# Antibody variants against UPF0225 protein Rmet_0111

Target, Rmet_0111 from Cupriavidus metallidurans: MTNKGRAGTGPAPCPCGNGAYDTCCGRFHRGEASPPTAEALMRSRYSAYVLGDVSWLRQTWHASTCPPDLSADPGTNWLGLTVKSHAQQDATHATVEFVARYKVGGRAHRLHELSRFVFESREPGEASRWLYVDGDLREPA

Starting antibody Fv, with heavy (H:) and light (L:) chains each numbered sequentially: VH: QVQLVQSGAEVKKPGASVKVSCKASGYTFIRHYIHWVRQAPGQGLEWMGYINPYLRLTKYNEKFKGKATMTSDTSASTAYMELSSLRSDDTAVYYCARTSKKSAAFAYWGQGTTVTVSS VL: DIVMTQSPSTLSASVGDRVTITCKASQSIKKDLAWYQQKPGKAPKLLISDASTLQSGVPSRFSGSGSGTEFTLTISSLQPDDFATYFCQQYLQTPWTFGQGTKLEIK

All structures and binding outcomes here were predicted by computation, and none was measured.

## Round 1: H:Ile30Thr, H:Arg56Gly, L:Tyr91His

H:Ile30 in CDR-H1 lay against target Leu137, H:Arg56 in CDR-H2 hydrogen-bonded to target His109, and L:Tyr91 had no lasting contact.

Predicted affinity hardly moved, so the starting design remained the current lead. H:Thr30 and H:Gly56 only grazed the target, while H:Arg31 switched its salt bridge from target Glu113 to Asp134. The lost contacts seemed dispensable or replaceable.

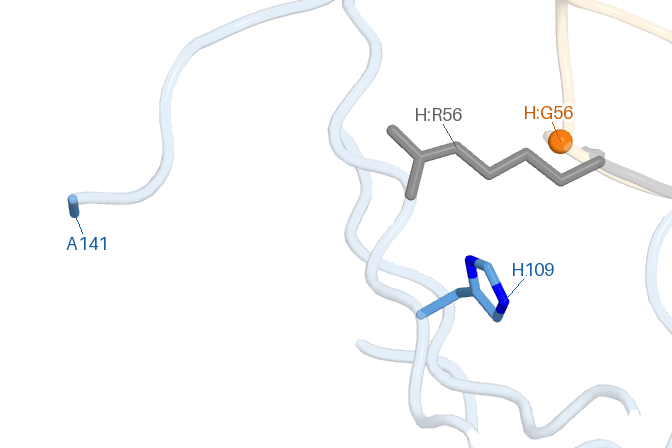
H:Arg56Gly near target His109 and Ala141, with the old side chain gray, the new orange and the target blue. Dashes in these pictures mark polar contacts in a single prediction; the description keeps to bonds found in a majority of the models.

## Round 2: H:Leu57Thr

H:Leu57 in CDR-H2 rested against target Asp73, Thr76 and Val104.

With threonine, the modelled interaction got much stronger, and this variant became the current lead. H:Thr57 still touched target Val104 and Asp73 and gained a hydrogen bond to the latter. It probably suited this mixed surface by offering a methyl group to the valine and a hydroxyl to the aspartate, where leucine had offered only hydrocarbon.

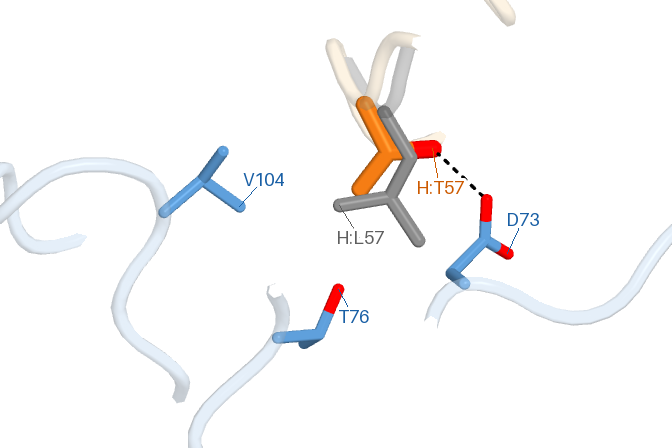
H:Leu57Thr beside target Asp73, Thr76 and Val104.

## Round 3: H:Tyr54Val

H:Tyr54 in CDR-H2 packed against target Leu111 and Glu113 and hydrogen-bonded to the glutamate.

Predicted affinity fell sharply, and the antibody could not be placed reliably. Valine presumably lacked both the ring's reach and the hydroxyl needed here.

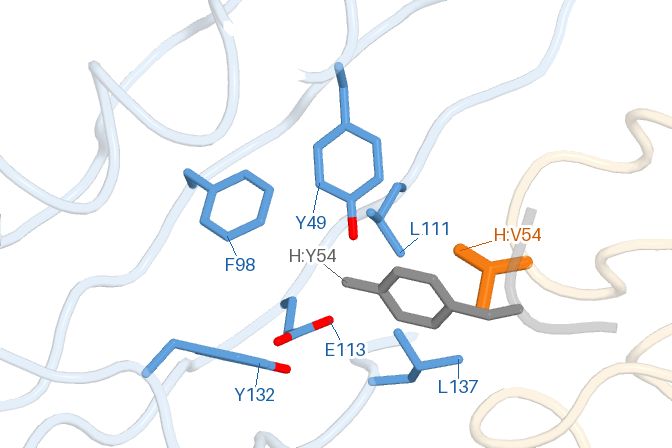
H:Tyr54Val among target Leu111, Glu113 and their neighbors.

## Round 4: H:Tyr33Ser, H:Arg56Ile, H:Lys101Glu

H:Tyr33 in CDR-H1 covered target Asp69 and Leu70 and hydrogen-bonded to the Ser71 backbone. H:Arg56 touched target His109, and H:Lys101 in CDR-H3 grazed target Cys66 and Pro68.

This variant came out behind in the prediction. H:Ile56 and H:Glu101 preserved their predecessors' contacts, but H:Ser33 scarcely reached target Asp69, making the lost ring a plausible cause.

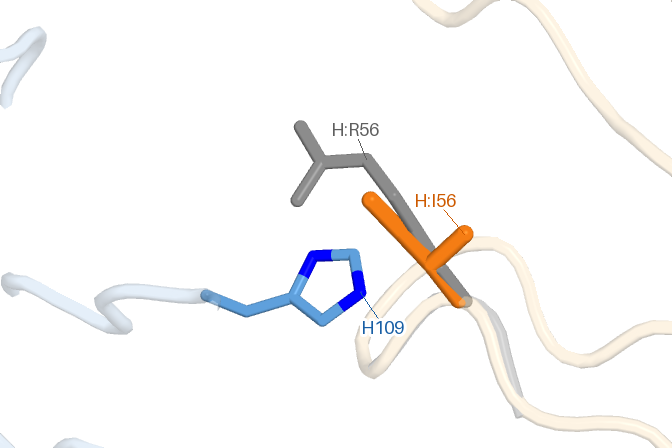
H:Arg56Ile beside target His109.

## Round 5: H:Arg31His, H:Leu55Tyr, H:Thr57His

H:Arg31 formed a salt bridge with target Glu113 and hydrogen bonds to target Tyr132 and Gly135. H:Leu55 nestled against target Tyr49, Trp78 and Tyr102, while H:Thr57 bonded to target Asp73.

The modelled interaction got far weaker, leaving no dependable pose. Larger rings may have crowded CDR-H2, though no single change could be blamed.

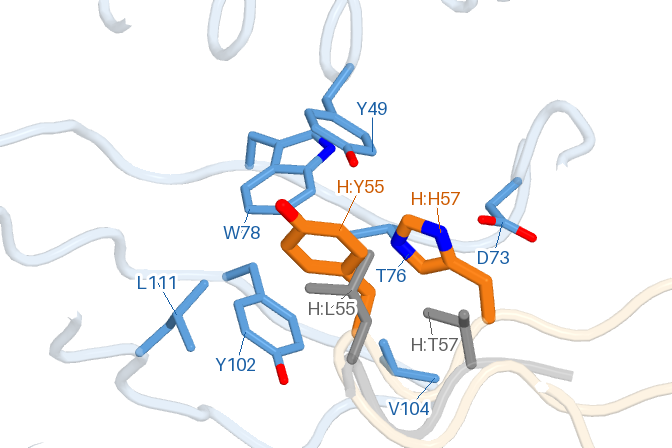
H:Leu55Tyr and H:Thr57His near target Tyr49, Asp73, Trp78 and Tyr102.

## Round 6: H:Arg56Pro, H:Thr57Ile, H:Ser103Thr

H:Arg56 lay on target His109, H:Thr57 met target Asp73 and Val104, and H:Ser103 brushed target Pro68.

A large fall in predicted affinity followed. H:Ile57 touched target Asp73 without a hydrogen bond, and H:Pro56 lost target His109. Isoleucine is branched like threonine but lacks its hydroxyl, a likely cost; proline may also have strained the loop.

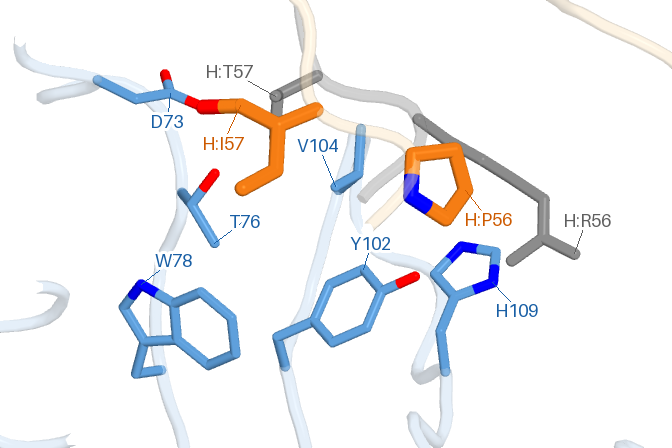
H:Thr57Ile and H:Arg56Pro near target Asp73, Val104 and His109.

## Round 7: H:Arg31Phe, H:His32Arg, H:Tyr33Asn

In CDR-H1, H:Arg31 made polar contacts with target Glu113, Tyr132 and Gly135. H:His32 had no stable partner, and H:Tyr33 spanned target Asp69 to Ser71.

Predicted affinity rose slightly, and all three changes entered the current lead. H:Phe31 lay against target Asp134 and Gly135, H:Arg32 skimmed target Ser64 to Pro68, and H:Asn33 hydrogen-bonded to target Asp69. Together these apparently just outweighed the contacts given up.

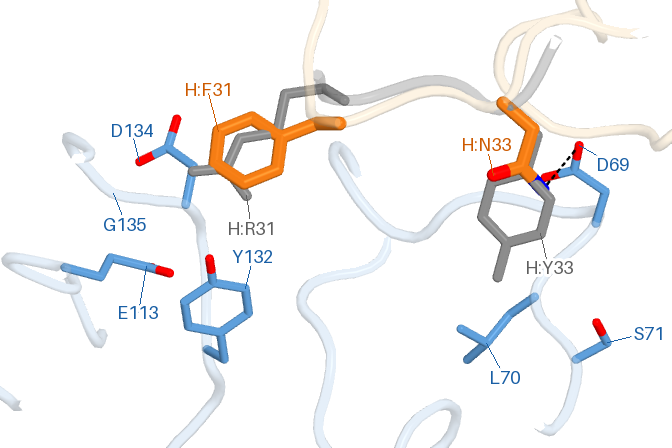
H:Arg31Phe and H:Tyr33Asn near target Asp69, Glu113, Asp134 and Gly135.

## Round 8: H:Asn52Arg, H:Thr99His, H:Lys101Leu

H:Asn52 grazed target Asp73. In CDR-H3, H:Thr99 touched target Asp69 and H:Lys101 touched target Ser64.

The modelled interaction got weaker. Yet H:Arg52 gained a salt bridge to target Asp73 and H:His99 added target Pro68, while H:Leu101 left target Ser64. The contacts did not readily explain the decline.

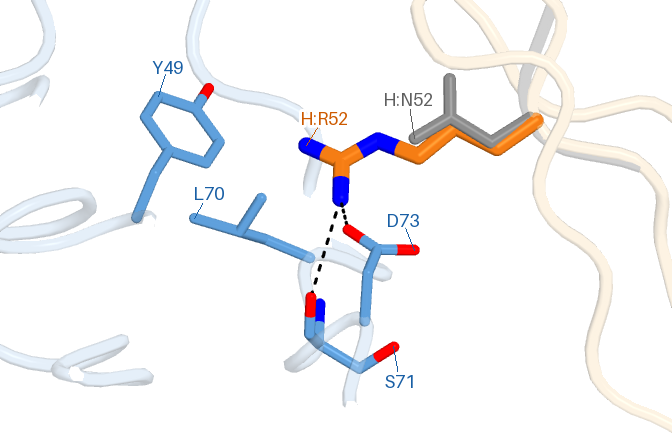
H:Asn52Arg near target Ser71 and Asp73.

## Round 9: H:Asn33His, H:Tyr50Leu, H:Leu55Trp

H:Asn33 and H:Tyr50 hydrogen-bonded to target Asp69 and Ser71, respectively. H:Leu55 occupied the target's aromatic cluster of Tyr49, Trp78 and Tyr102.

The prediction put this variant far behind, with no trustworthy placement. Leucine could not supply H:Tyr50's hydroxyl, and tryptophan may have been too large for the cluster.

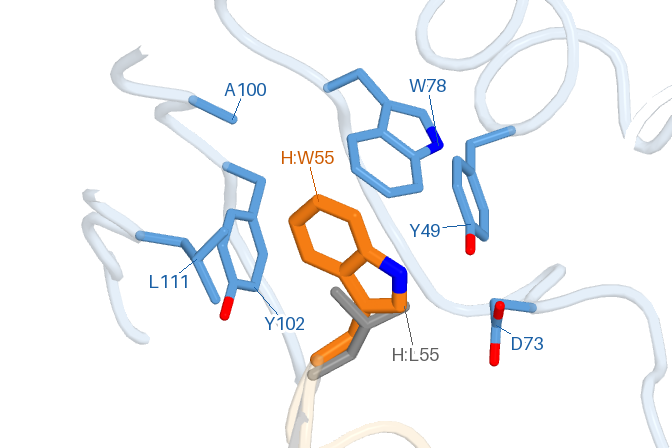
H:Leu55Trp among target Tyr49, Trp78 and Tyr102.

## Round 10: H:Thr58Ala

H:Thr58 in CDR-H2 had no persistent contact with the target.

Predicted affinity was essentially unchanged, and the current lead kept threonine. Alanine found no partner either, and although neighboring contacts shifted, this side chain seemed to matter little.

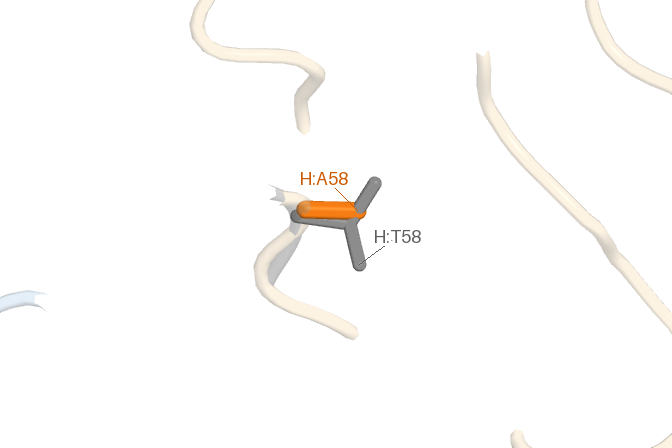
H:Thr58Ala, with no target residue near enough to draw.

## Round 11: H:Leu55Trp, H:Ser103Trp, H:Ala104Leu

H:Leu55 sat in the target's aromatic cluster. In CDR-H3, H:Ala104 rested on target Pro68, which H:Ser103 only brushed.

These changes greatly weakened the modelled interaction and left the pose uncertain. Each added bulk, suggesting crowding in one or both loops.

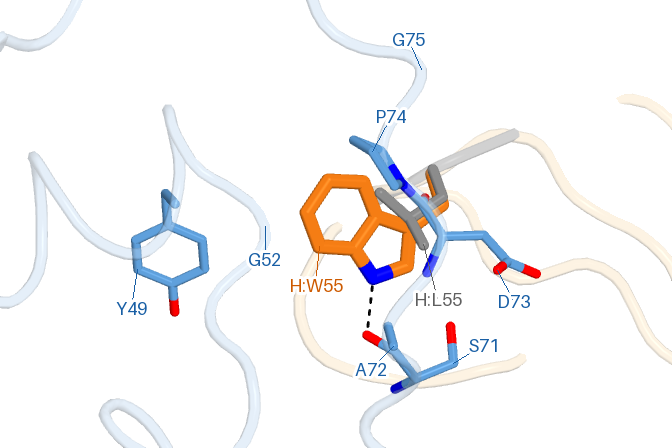
H:Leu55Trp near target Tyr49, Ser71 and Asp73, with the old binder overlaid on the new pose.

## Round 12: H:Arg56Leu, H:Thr57Ile, L:Asp32Asn

H:Arg56 contacted target His109, H:Thr57 hydrogen-bonded to target Asp73, and L:Asp32 in CDR-L1 had no regular partner.

Predicted affinity fell steeply, and no reliable contacts could be read. As in round 6, losing the H:Thr57 hydroxyl was a reasonable suspect.

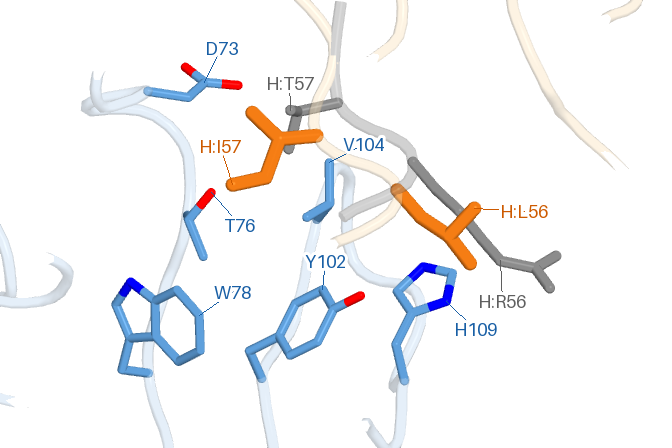
H:Thr57Ile and H:Arg56Leu near target Asp73, Val104 and His109.

## Round 13: H:Tyr54Asn, H:Thr99Lys, H:Ser100Leu

H:Tyr54 engaged target Leu111 and Glu113, H:Thr99 touched target Asp69, and H:Ser100 skimmed target Pro68.

The variant came out far behind in the prediction, without a settled pose. Round 3 suggested that removing the tyrosine might suffice, although the CDR-H3 changes could have contributed.

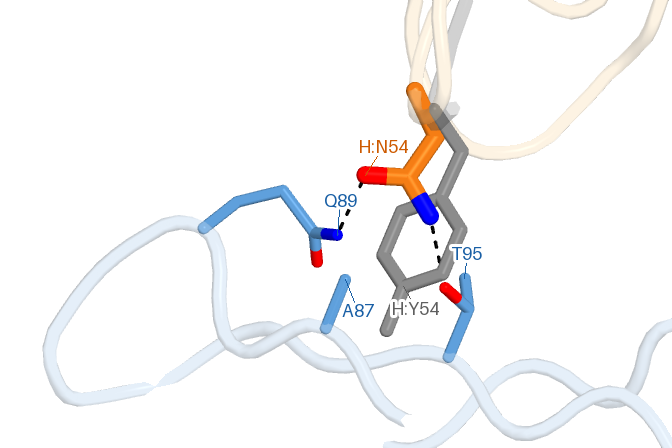
H:Tyr54Asn near target Ala87, Gln89 and Thr95, with the old binder overlaid on the new pose.

## Round 14: H:Leu55Ser, H:Thr57Lys, L:Trp96Val

H:Leu55 met the target's aromatic cluster, H:Thr57 bonded to target Asp73, and L:Trp96 in CDR-L3 leaned on target Asp69.

The modelled interaction got much weaker, and its geometry was doubtful. Serine and valine probably sacrificed packing, and any attraction between H:Lys57 and target Asp73 did not compensate.

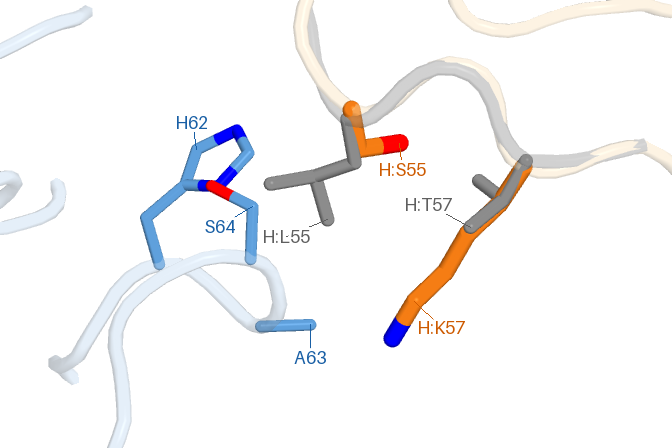
H:Leu55Ser and H:Thr57Lys near target His62, Ala63 and Ser64, with the old binder overlaid on the new pose.

## Round 15: H:Ile30Val, H:Arg56Leu, H:Thr99Val

The outgoing residues touched target Leu137, His109 and Asp69, respectively.

This combination came out slightly ahead in the prediction and became the current lead. Those contacts survived, and H:Val99 also reached target Pro68. Trading a hydroxyl for a methyl may have suited the nonpolar proline ring, though this change was not isolated. The tolerance of H:Leu56 strengthened the suspicion about H:Ile57 in round 12.

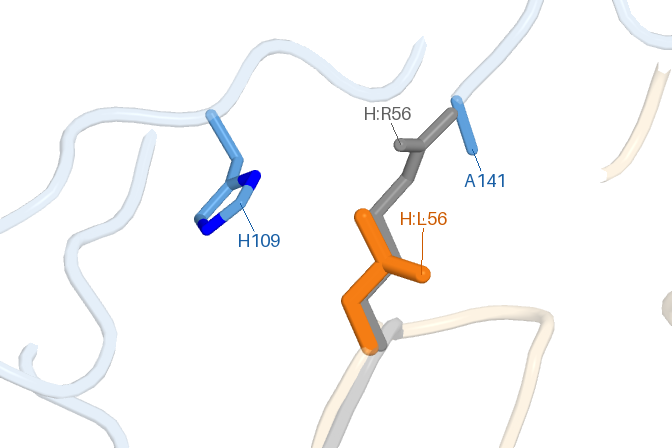
H:Arg56Leu near target His109 and Ala141.

## Round 16: H:Phe31Arg, H:Asn33Ser, H:Val99Thr

H:Phe31 lay on target Gly135, H:Asn33 bonded to target Asp69, and H:Val99 touched target Pro68 and Asp69.

Predicted affinity fell. H:Arg31 bonded to the target Gly135 backbone but approached the likewise positive target Arg116. H:Ser33 lost its hydrogen bond, and H:Thr99 lost target Pro68. Repulsion or either loss could have contributed.

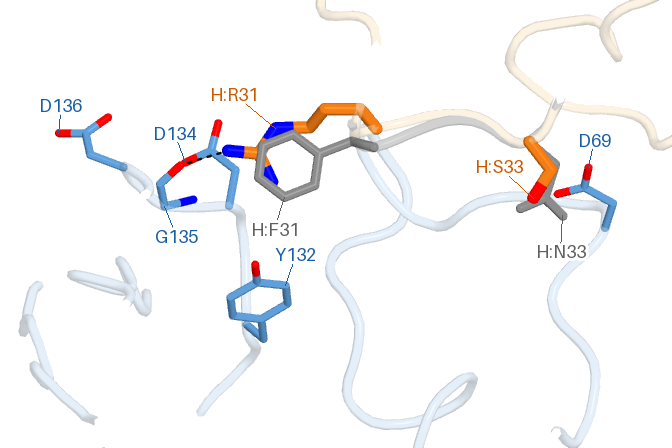
H:Phe31Arg and H:Asn33Ser near target Asp69, Asp134 and Gly135.

## Round 17: H:Ser100Met, H:Lys101His, L:Trp96Tyr

H:Ser100 and H:Lys101 grazed the target loop around Pro68, while L:Trp96 pressed against target Asp69.

The result was a weaker modelled interaction. H:His101 settled on target Ser64 and H:Met100 remained peripheral, but L:Tyr96 hardly reached target Asp69. The smaller ring may have left that aspartate less well supported.

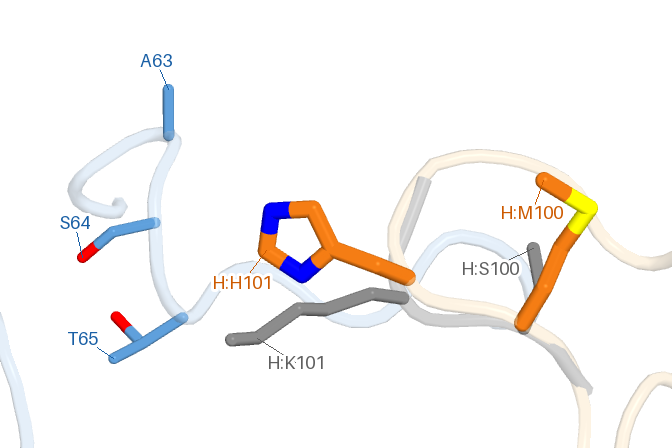
H:Lys101His and H:Ser100Met near target Ala63, Ser64 and Thr65.

## Round 18: H:Asn33Tyr

H:Asn33, hydrogen-bonded to target Asp69, reverted to the starting tyrosine.

The prediction came out about level, and asparagine stayed. Tyrosine again covered target Asp69 and Leu70 and bonded to the Ser71 backbone, apparently an equivalent arrangement. Round 7's small gain may therefore have owed more to H:Phe31 or H:Arg32.

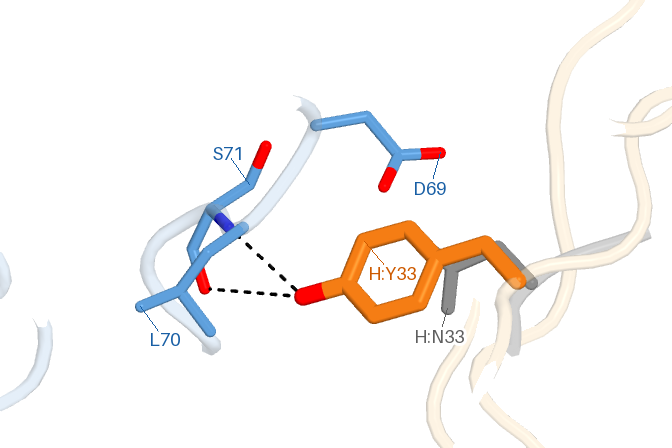
H:Asn33Tyr beside target Asp69, Leu70 and Ser71.

## Round 19: H:Phe31Ser, H:Val99Tyr, H:Lys102Trp

H:Phe31 rested on target Gly135, H:Val99 met target Pro68 and Asp69, and H:Lys102 brushed that proline.

Predicted affinity fell markedly. H:Tyr99 gained a hydrogen bond to target Asp69 and H:Trp102 reached target Ser64, but H:Ser31 made no lasting contact and H:Thr57 lost its bond to target Asp73. Added CDR-H3 bulk may have disturbed more valuable contacts elsewhere.

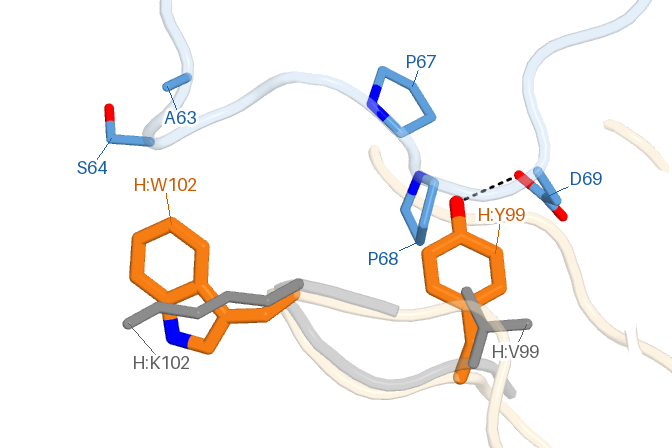
H:Val99Tyr and H:Lys102Trp near target Ser64, Pro68 and Asp69.

## The final design

The round 15 variant was best overall, far ahead of the start in the prediction and with a confidently modelled interface. It combined H:Leu57Thr, the one large step, with H:Ile30Val, H:Arg31Phe, H:His32Arg, H:Tyr33Asn, H:Arg56Leu and H:Thr99Val.

Final sequence: VH: QVQLVQSGAEVKKPGASVKVSCKASGYTFVFRNIHWVRQAPGQGLEWMGYINPYLLTTKYNEKFKGKATMTSDTSASTAYMELSSLRSDDTAVYYCARVSKKSAAFAYWGQGTTVTVSS VL: DIVMTQSPSTLSASVGDRVTITCKASQSIKKDLAWYQQKPGKAPKLLISDASTLQSGVPSRFSGSGSGTEFTLTISSLQPDDFATYFCQQYLQTPWTFGQGTKLEIK

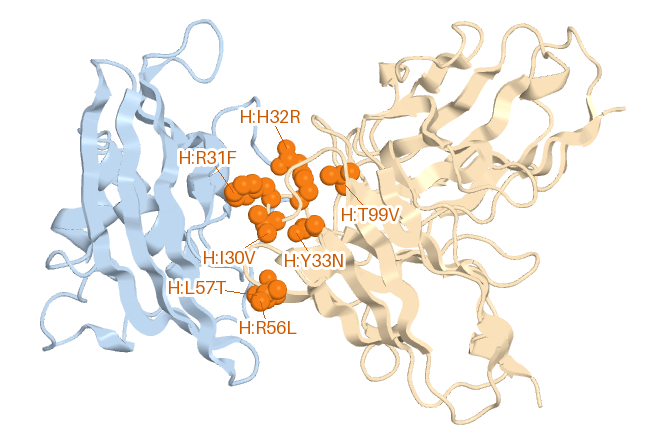
The final complex, with the target pale blue, the binder pale orange and side chains differing from the start as orange spheres.

## What this target wants from a binder

In CDR-H2, the predictions most clearly favored a hydroxyl-bearing ring, H:Tyr54, against target Leu111 and Glu113, and a small hydrogen-bond donor, H:Thr57, beside target Asp73. Combined changes also supported a medium-sized hydrophobic residue, H:Leu55, against target Tyr49, Trp78 and Tyr102. Either arginine or leucine at H:56 suited target His109.

Around target Pro68 and Asp69, the predictions favored asparagine or tyrosine at H:33, compact valine or threonine at H:99, and the large ring of L:Trp96. H:His35 and H:Tyr50 supplied hydrogen bonds to target Asp69 and Ser71, while H:Phe31 and H:Ala104 added packing, though none of these four was tested alone.

The predictions argued against shrinking H:Tyr54 or removing the H:Thr57 hydroxyl. Serine at H:33 and bulkier residues at H:55 or H:99 also accompanied losses, always alongside other changes. Preserving the established fit was generally favored over adding contacts with larger side chains.